# Recognition of a mixed polar and nonpolar surface: a nanobody against IscA

A surface that mixes charged side chains, nonpolar patches and exposed backbone poses a problem of compensation: a binder that displaces water must replace the interactions that water supplied. The Fe-S cluster assembly iron-binding protein IscA from Nocardioides presented such a surface, built from strands, loops and a stretch of helix. Here a nanobody was varied against it, and each candidate was compared with the incumbent, the best design up to that point. All structures and binding outcomes below were computed, and none was measured.

Target sequence, possibly a single domain: MLTLTENARDILRKVPHQPELGPGAGLRISRSQAGDGVFLTSLTHAPRRGDEVLDDDGARVFLGPLAAERYDGGRLDARTDPQGRIEFVVRRAS

Starting nanobody: QVKLEESGGGLVQAGGSLRLSCAASERLPSTAAMAWFRQAPGAEREFVAVISWGSGNTYYADSVKGRFTISRDNAKVTVYLQMNNLKREDTAVYFCAVFEYEPTPDEDVFRTYWGQGTQVTVSS

Co-folded model of the target and the binder:
């Protein structure tokens, strides 16, 4: 199971309050369908069918099947750069 | 910081064509992807097409497959969306996105950048 840092929880609890995203929104992590082994994050309105759904008291993460496997036992963090932009980081299980 | 500048939107008649461009302000790593999304009024933002920056592999939403083509110019750090046989339901704001993905031995780092959007309006 993927776990969240306090920073990640704090940031992701704000996502459902964004007008363009809506109350069910969260961070989706998935394998790119372009087929080159790349993983992506995006803020989405809802999980897709088949996603593993993590809800840590309003901090929502949706894991596509391949992301769920890759990040099992990992820890999701969110960091803010000096310009205030958010970057997501997953420390993988060994 | 990656900044994205979109262009090429406008008004077009049904059955017509438009070409969107999105230029990135910095070089992209081979593990990046560039994509187009769109959002019609009152609708959720939906995926349109993606191109892998390194490999050039592409993937399309079913609703645009066969009509839209995504391509890239590595030297200009620019992605294009060629939209043919446009329909009224293609009317939306089109957003360019860059997904940076950096795997390291311990961590995967994700950064996402969005453009401001460009309006496409298809009239009958």
């Amino acid at each position: 199971m993927l776990t969240l840092t306090e920073n990640a929880r704090d940031i992701l609890r704000k996502v459902p309050h964004q007008p363009e995203l809506g109350p069910g929104a969260g961070l989706r992590i998935s394998r790119s369908q372009a087929g080159d082994g790349v993983f992506l994050t995006s803020l989405t309105h809802a999980p897709r069918r088949g996603d593993e759904v993590l809800d840590d008291d309003g901090a929502r993460v949706f894991l596509g099947p391949l992301a769920a496997e890759r990040y099992d036992g990992g820890r999701l963090d969110a960091r803010t750069d000096p310009q205030g932009r958010i970057e997501f980081v997953v420390r993988r299980a060994s | 910081q990656v900044k994205l500048e979109e262009s090429g939107g406008g008004l077009v008649q049904a059955g017509g064509s438009l070409r969107l461009s999105c230029a990135a302000s910095e070089r992209l790593p081979s593990t990046a992807a560039m994509a187009w999304f769109r959002q019609a009024p009152g609708a959720e933002r939906e995926f349109v097409a993606v191109i892998s920056w390194g490999s050039g592999n592409t993937y399309y939403a079913d609703s645009v497959k066969g009509r839209f083509t995504i391509s890239r110019d590595n030297a200009k750090v620019t992605v294009y969306l060629q939209m043919n046989n446009l329909k009224r339901e293609d009317t939306a704001v089109y957003f360019c996105a860059v997904f940076e993905y950096e795997p390291t031995p311990d961590e995967d780092v994700f950064r996402t950048y969005w453009g401001q959007g460009t309006q496409v309006t298809v009239s009958s």

Residues are numbered sequentially along each chain, not by an antibody scheme, and all mutations belong to the binder. In the starting model, the binder's CDR3 loop paired its backbone with target Phe88, Val90 and Arg92, while CDR2 met the target loop around Gln33 and Asp36.

## 1. V109D

V109D was predicted to leave binding about the same, and was not kept. In CDR3, Val109 had rested against target Glu87 and Val89, whereas aspartate touched only Val89. Tolerance of a charge suggested that this position was partly exposed to water.

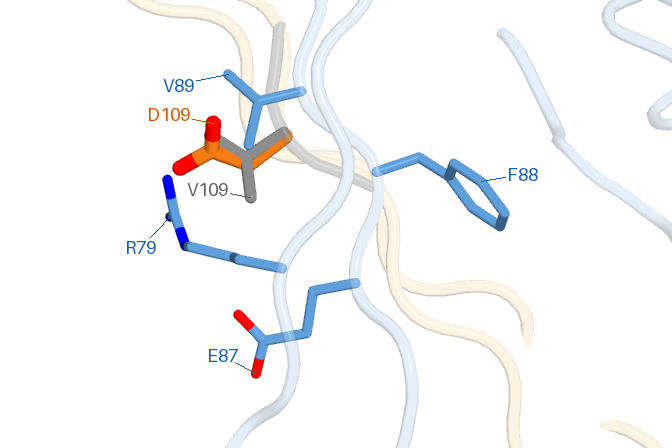
V109D is shown with target Arg79, Glu87, Phe88 and Val89, with the old side chain gray, the new one orange and target residues blue. Dashes in these pictures mark polar contacts in a single prediction; the text counts only contacts that most of the models share.

## 2. Y101A

Y101A was predicted to impair binding severely, and was discarded. Tyr101 of CDR3 had lain against target Val38 and Phe39 and hydrogen-bonded to Arg70. Alanine merely grazed Phe39. Tyrosine combines a broad ring with a polar tip, and losing both probably explained the penalty.

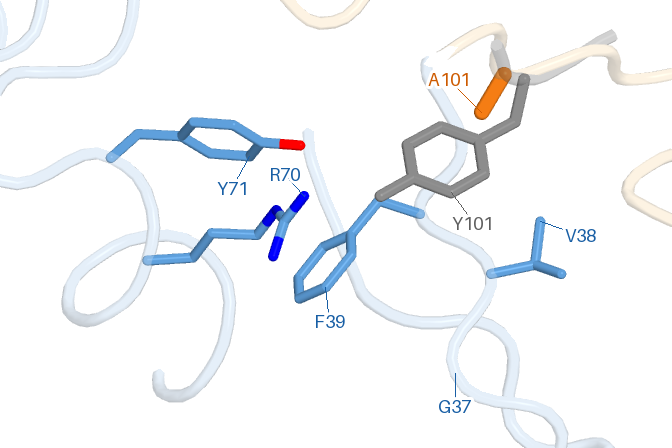
Y101A is shown with target Gly37, Val38, Phe39, Arg70 and Tyr71.

## 3. Y59R and T104I

Together, Y59R and T104I were expected to hurt badly, so the incumbent stood. In CDR2, Arg59 still touched target Gln33 but lacked the tyrosine's hydrogen bond to it. In CDR3, Ile104 preserved the backbone bond to target Arg92, although binder Pro105 lost its own, and binder Thr112 released the backbone of target Thr41. Either mutation could have been responsible.

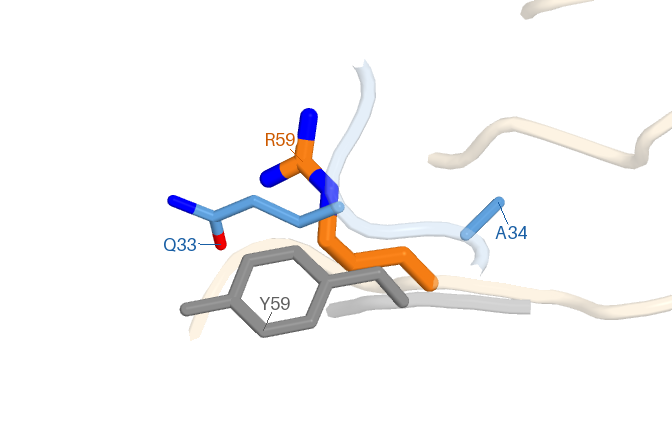
Y59R is shown with target Gln33 and Ala34.

## 4. Y59R and D106Q

Pairing Y59R with D106Q was predicted to impair binding, and neither was retained. Arg59 now scarcely reached target Gln33, while Gln106 in CDR3 maintained the backbone pairing with target Arg92. Contacts elsewhere also lapsed, including that of binder Phe99 with target Leu40. The missing Gln33 hydrogen bond was a plausible cause, but was not isolated.

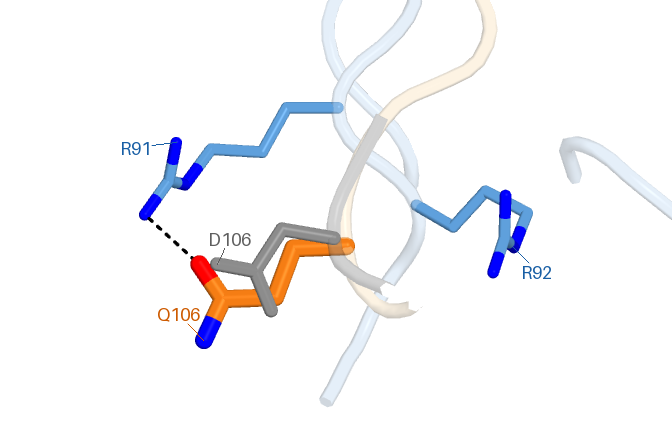
D106Q is shown with target Arg91 and Arg92.

## 5. V50I

V50I was predicted to improve binding, and this candidate became the incumbent. Val50 of CDR2 had only brushed target Ala34. Isoleucine, larger by one carbon, also came lightly against Ser32 and Leu40. It probably filled a little spare room without introducing a polar group in need of a partner.

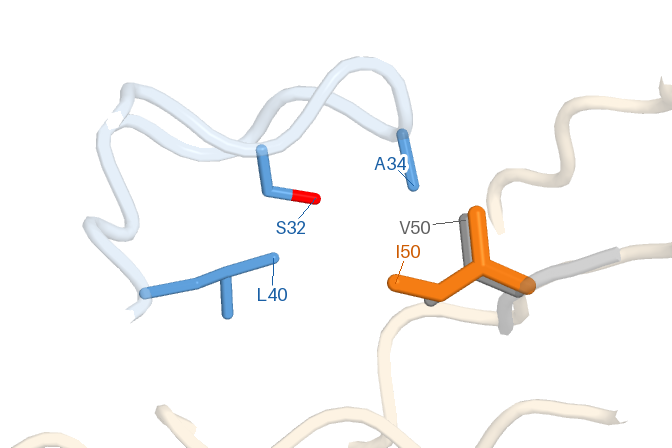
V50I is shown with target Ser32, Ala34 and Leu40.

## 6. Y59K and Y113T

The combination of Y59K and Y113T was expected to hurt greatly, and was dropped. Lysine, like arginine, touched target Gln33 without hydrogen-bonding to it. Thr113 in CDR3 kept the contact with target Arg85 and added a hydrogen bond. Every candidate lacking Tyr59 fared worse, which hinted that the tyrosine mattered, though each carried a second mutation.

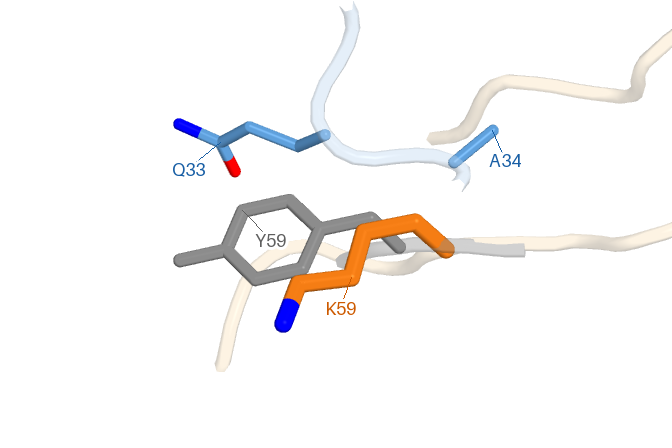
Y59K is shown with target Gln33 and Ala34.

## 7. N57W and Y101L

N57W with Y101L was predicted to impair binding sharply, leaving the incumbent in place. Leu101 reached target Phe39 but gave up Val38 and the hydrogen bond to Arg70. In CDR2, Trp57 lost the asparagine's faint contact with target Asp36, and binder Ser52 and Ser55 stopped bonding to that carboxylate. A new salt bridge from binder Asp106 to target Arg91 evidently did not compensate. Both mutated sites had deteriorated, so the cost could not be divided.

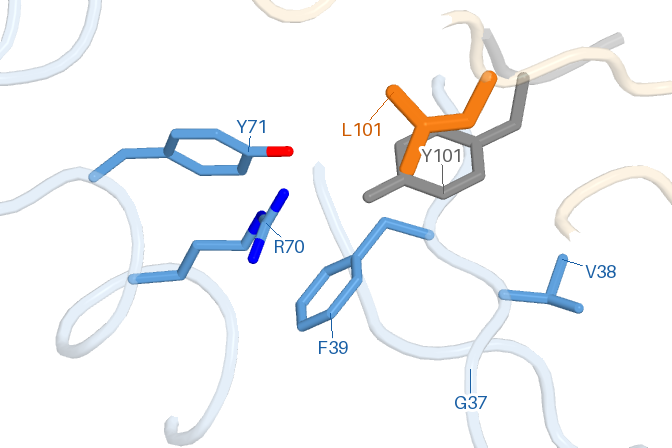
Y101L is shown with target Gly37, Val38, Phe39, Arg70 and Tyr71.

## 8. D108M

D108M was expected to hurt substantially, and was rejected. Asp108 of CDR3 had formed salt bridges with target Arg70 and Arg92 and a hydrogen bond with Tyr71. Methionine kept the backbone pairing with target Val90 and leaned against Arg70 and Tyr71, but could not balance the charges. Binder Thr104 and Pro105 also lost their backbone bonds to Arg92, suggesting that the carboxylate had helped hold that arginine in position.

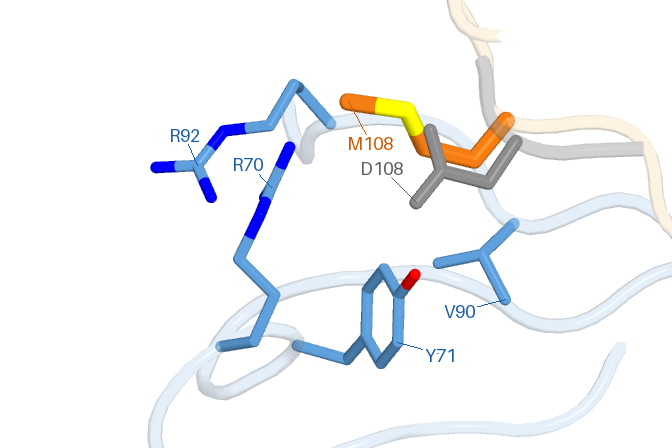
D108M is shown with target Arg70, Tyr71, Val90 and Arg92.

## 9. I50T and N57D

A large impairment of binding was predicted for I50T with N57D, and both were set aside. Thr50 retained only a slight touch on target Ala34, giving up Ser32 and Leu40. Asp57 lost contact with target Asp36, and the bond from binder Ser55 to Asp36 disappeared. Poorer filling and repulsion between carboxylates were both reasonable explanations.

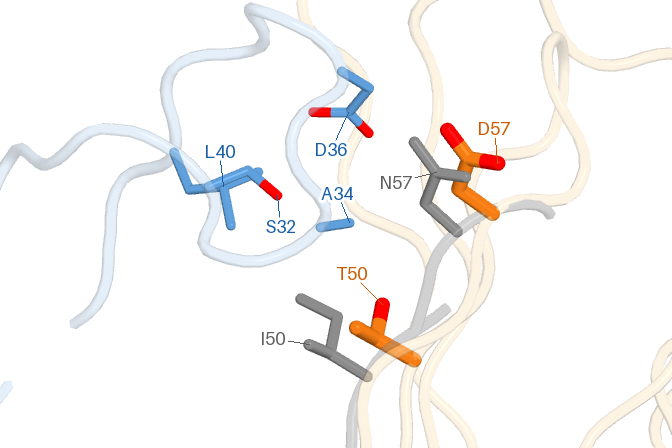
N57D and I50T are shown with target Ser32, Ala34, Asp36 and Leu40.

## 10. I50V and E100L

I50V with E100L was expected to hurt, and the incumbent remained. The restored Val50 made no lasting contact with the target, and neither did glutamate or leucine at CDR3 position 100. Although binder Asn57 gained a hydrogen bond to the backbone of target Ala34, the result agreed with the earlier preference for Ile50. A contribution from E100L could not be excluded.

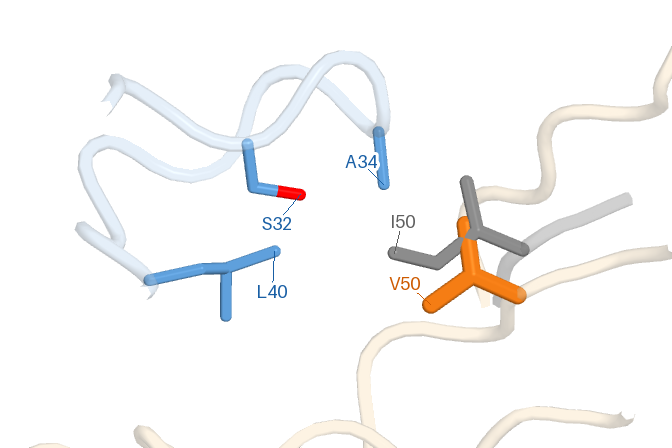
I50V is shown with target Ser32, Ala34 and Leu40.

## 11. P29S and V109T

P29S with V109T was predicted to improve binding, and both passed into the new incumbent. Position 29 in CDR1 had no persistent target contact before or after, and Thr109 lay against target Val89 as valine had. The contacts did not explain the gain. Serine might have relaxed its loop, or threonine might have suited a partly exposed position.

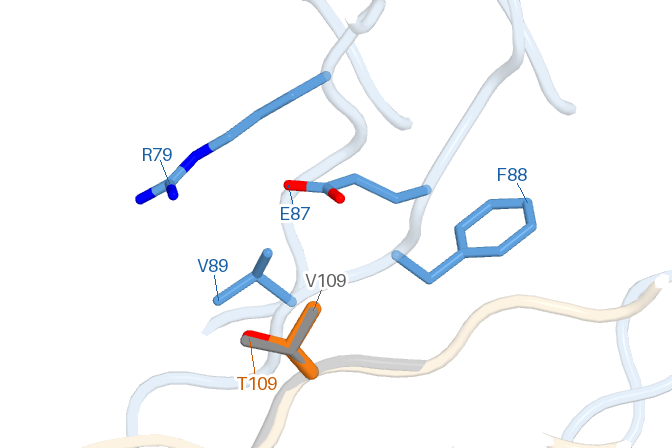
V109T is shown with target Arg79, Glu87, Phe88 and Val89.

## 12. P105E and Y113F

P105E and Y113F together were expected to make little difference, and were not adopted. Glu105 in CDR3 bonded to target Arg92 through its backbone, as proline had. Phe113 preserved the contact with target Arg85, so the tyrosine hydroxyl appeared dispensable.

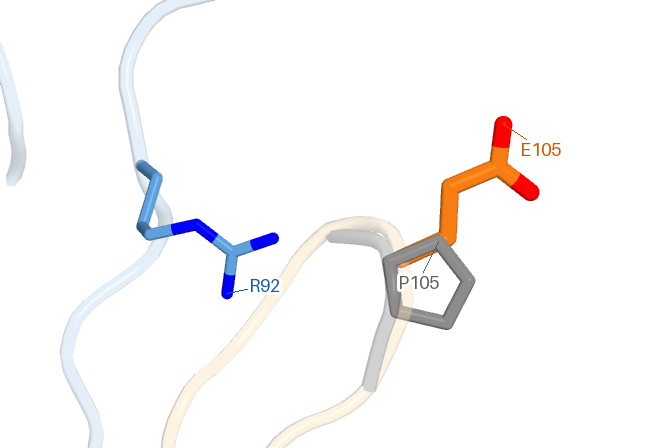
P105E is shown with target Arg92.

## 13. N57I

N57I was predicted to impair binding, and asparagine stayed. In this incumbent, Asn57 touched target Ala34 and hydrogen-bonded to Asp36. Isoleucine kept only the Ala34 contact, and binder Ser55 again lost its bond to Asp36. Asparagine, a neutral donor, seemed to support this polar network in a way that tryptophan, aspartate and isoleucine did not.

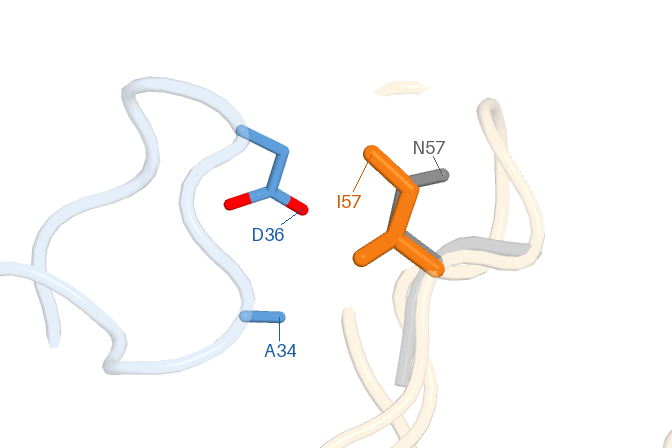
N57I is shown with target Ala34 and Asp36.

## 14. A33E and P105E

A33E with P105E was expected to help, and the pair was carried forward. Ala33 of CDR1 had made no stable contact, but glutamate hydrogen-bonded to target Ser32 and rested against Val38, despite approaching the like charge of Asp36. Glu105 kept the backbone bond to target Arg92. The new contacts, and the neutral result of candidate 12, pointed toward A33E, although it was never tested alone.

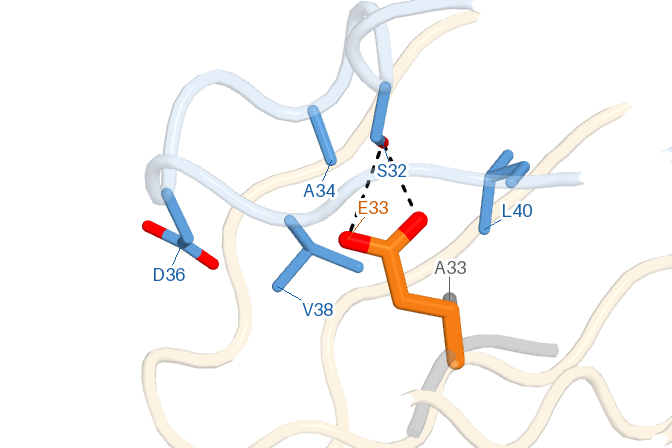
A33E is shown with target Ser32, Ala34, Asp36, Val38 and Leu40.

## 15. D108R and F110L

D108R with F110L was predicted to impair binding drastically, and was abandoned. The candidate could not be placed reliably on the target, so its contacts were unknown. Arginine would have brought positive charge to target Arg70 and Arg92. Leucine would have removed the CDR3 ring that nestled among target Phe39, Leu40, Thr41, Tyr71 and Phe88. Either could plausibly have disrupted the interface.

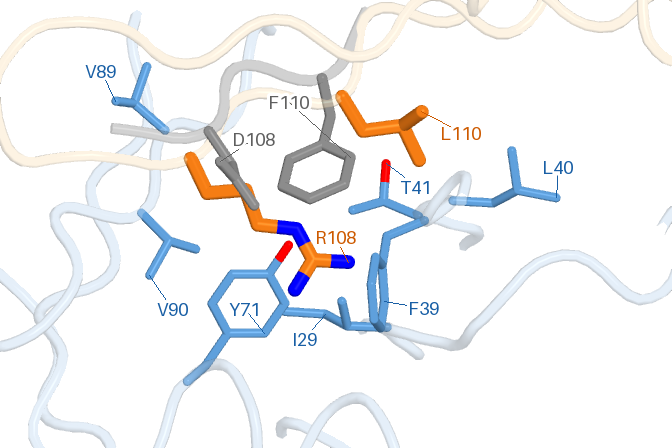
D108R and F110L, laid onto the earlier design's pose, are shown with target Ile29, Phe39, Leu40, Thr41, Tyr71, Val89 and Val90.

## 16. R111S

R111S was predicted to leave binding essentially unchanged, and was not taken up. Arg111 of CDR3 had formed a salt bridge with target Glu87, which serine only skimmed. An exposed ion pair often gains little over separate hydration of its partners, and that may have applied here.

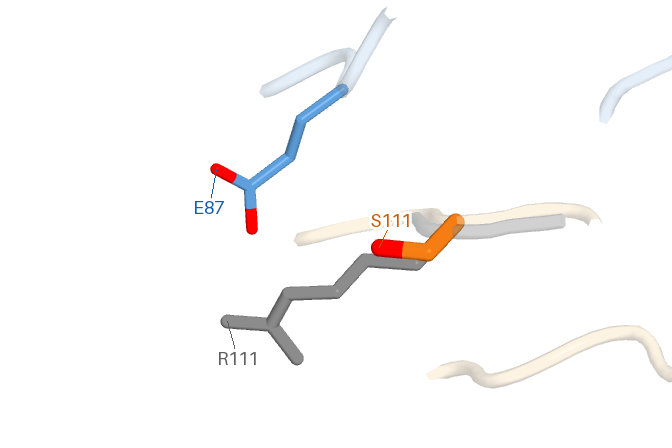
R111S is shown with target Glu87.

## 17. D106Y

D106Y was expected neither to help nor to hurt appreciably, so the incumbent was retained. Tyrosine, like aspartate and glutamine, paired with target Arg92 backbone to backbone, an interaction that probably asked little of the side chain.

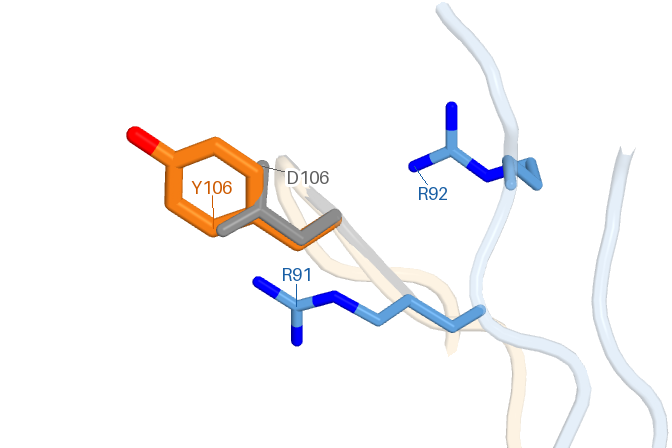
D106Y is shown with target Arg91 and Arg92.

## The final design and what the site favored

The best design was candidate 14, carrying P29S, A33E, V50I, P105E and V109T. Its interface was modelled with confidence, and it was predicted to bind far better than the starting nanobody.

Final sequence: QVKLEESGGGLVQAGGSLRLSCAASERLSSTAEMAWFRQAPGAEREFVAIISWGSGNTYYADSVKGRFTISRDNAKVTVYLQMNNLKREDTAVYFCAVFEYEPTEDEDTFRTYWGQGTQVTVSS

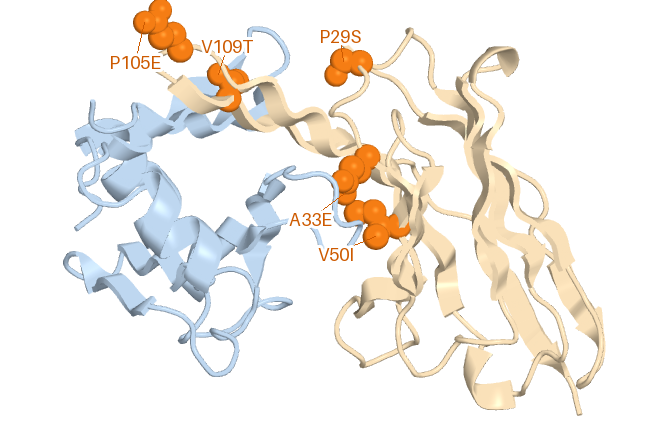
The whole final complex is shown with the target pale blue, the binder pale orange and the side chains that differ from the start as orange spheres.

The predictions favored a CDR3 paired with the target backbone and anchored by complementary side chains. Binder Asp108 supplied negative charge to target Arg70 and Arg92, and binder Tyr101 offered a ring to target Val38 and Phe39 and a hydrogen bond to Arg70. Binder Phe110 occupied a largely nonpolar patch, though its importance was not tested separately.

Near the target loop from Ser32 to Asp36, the predictions favored isoleucine at binder position 50 and asparagine at 57, and less certainly tyrosine at 59 and glutamate at 33. Binder positions 105, 106, 109 and 111 appeared tolerant. The changes to avoid were removing the charge at 108, shrinking the ring at 101, and stripping hydrogen-bond donors from around target Asp36.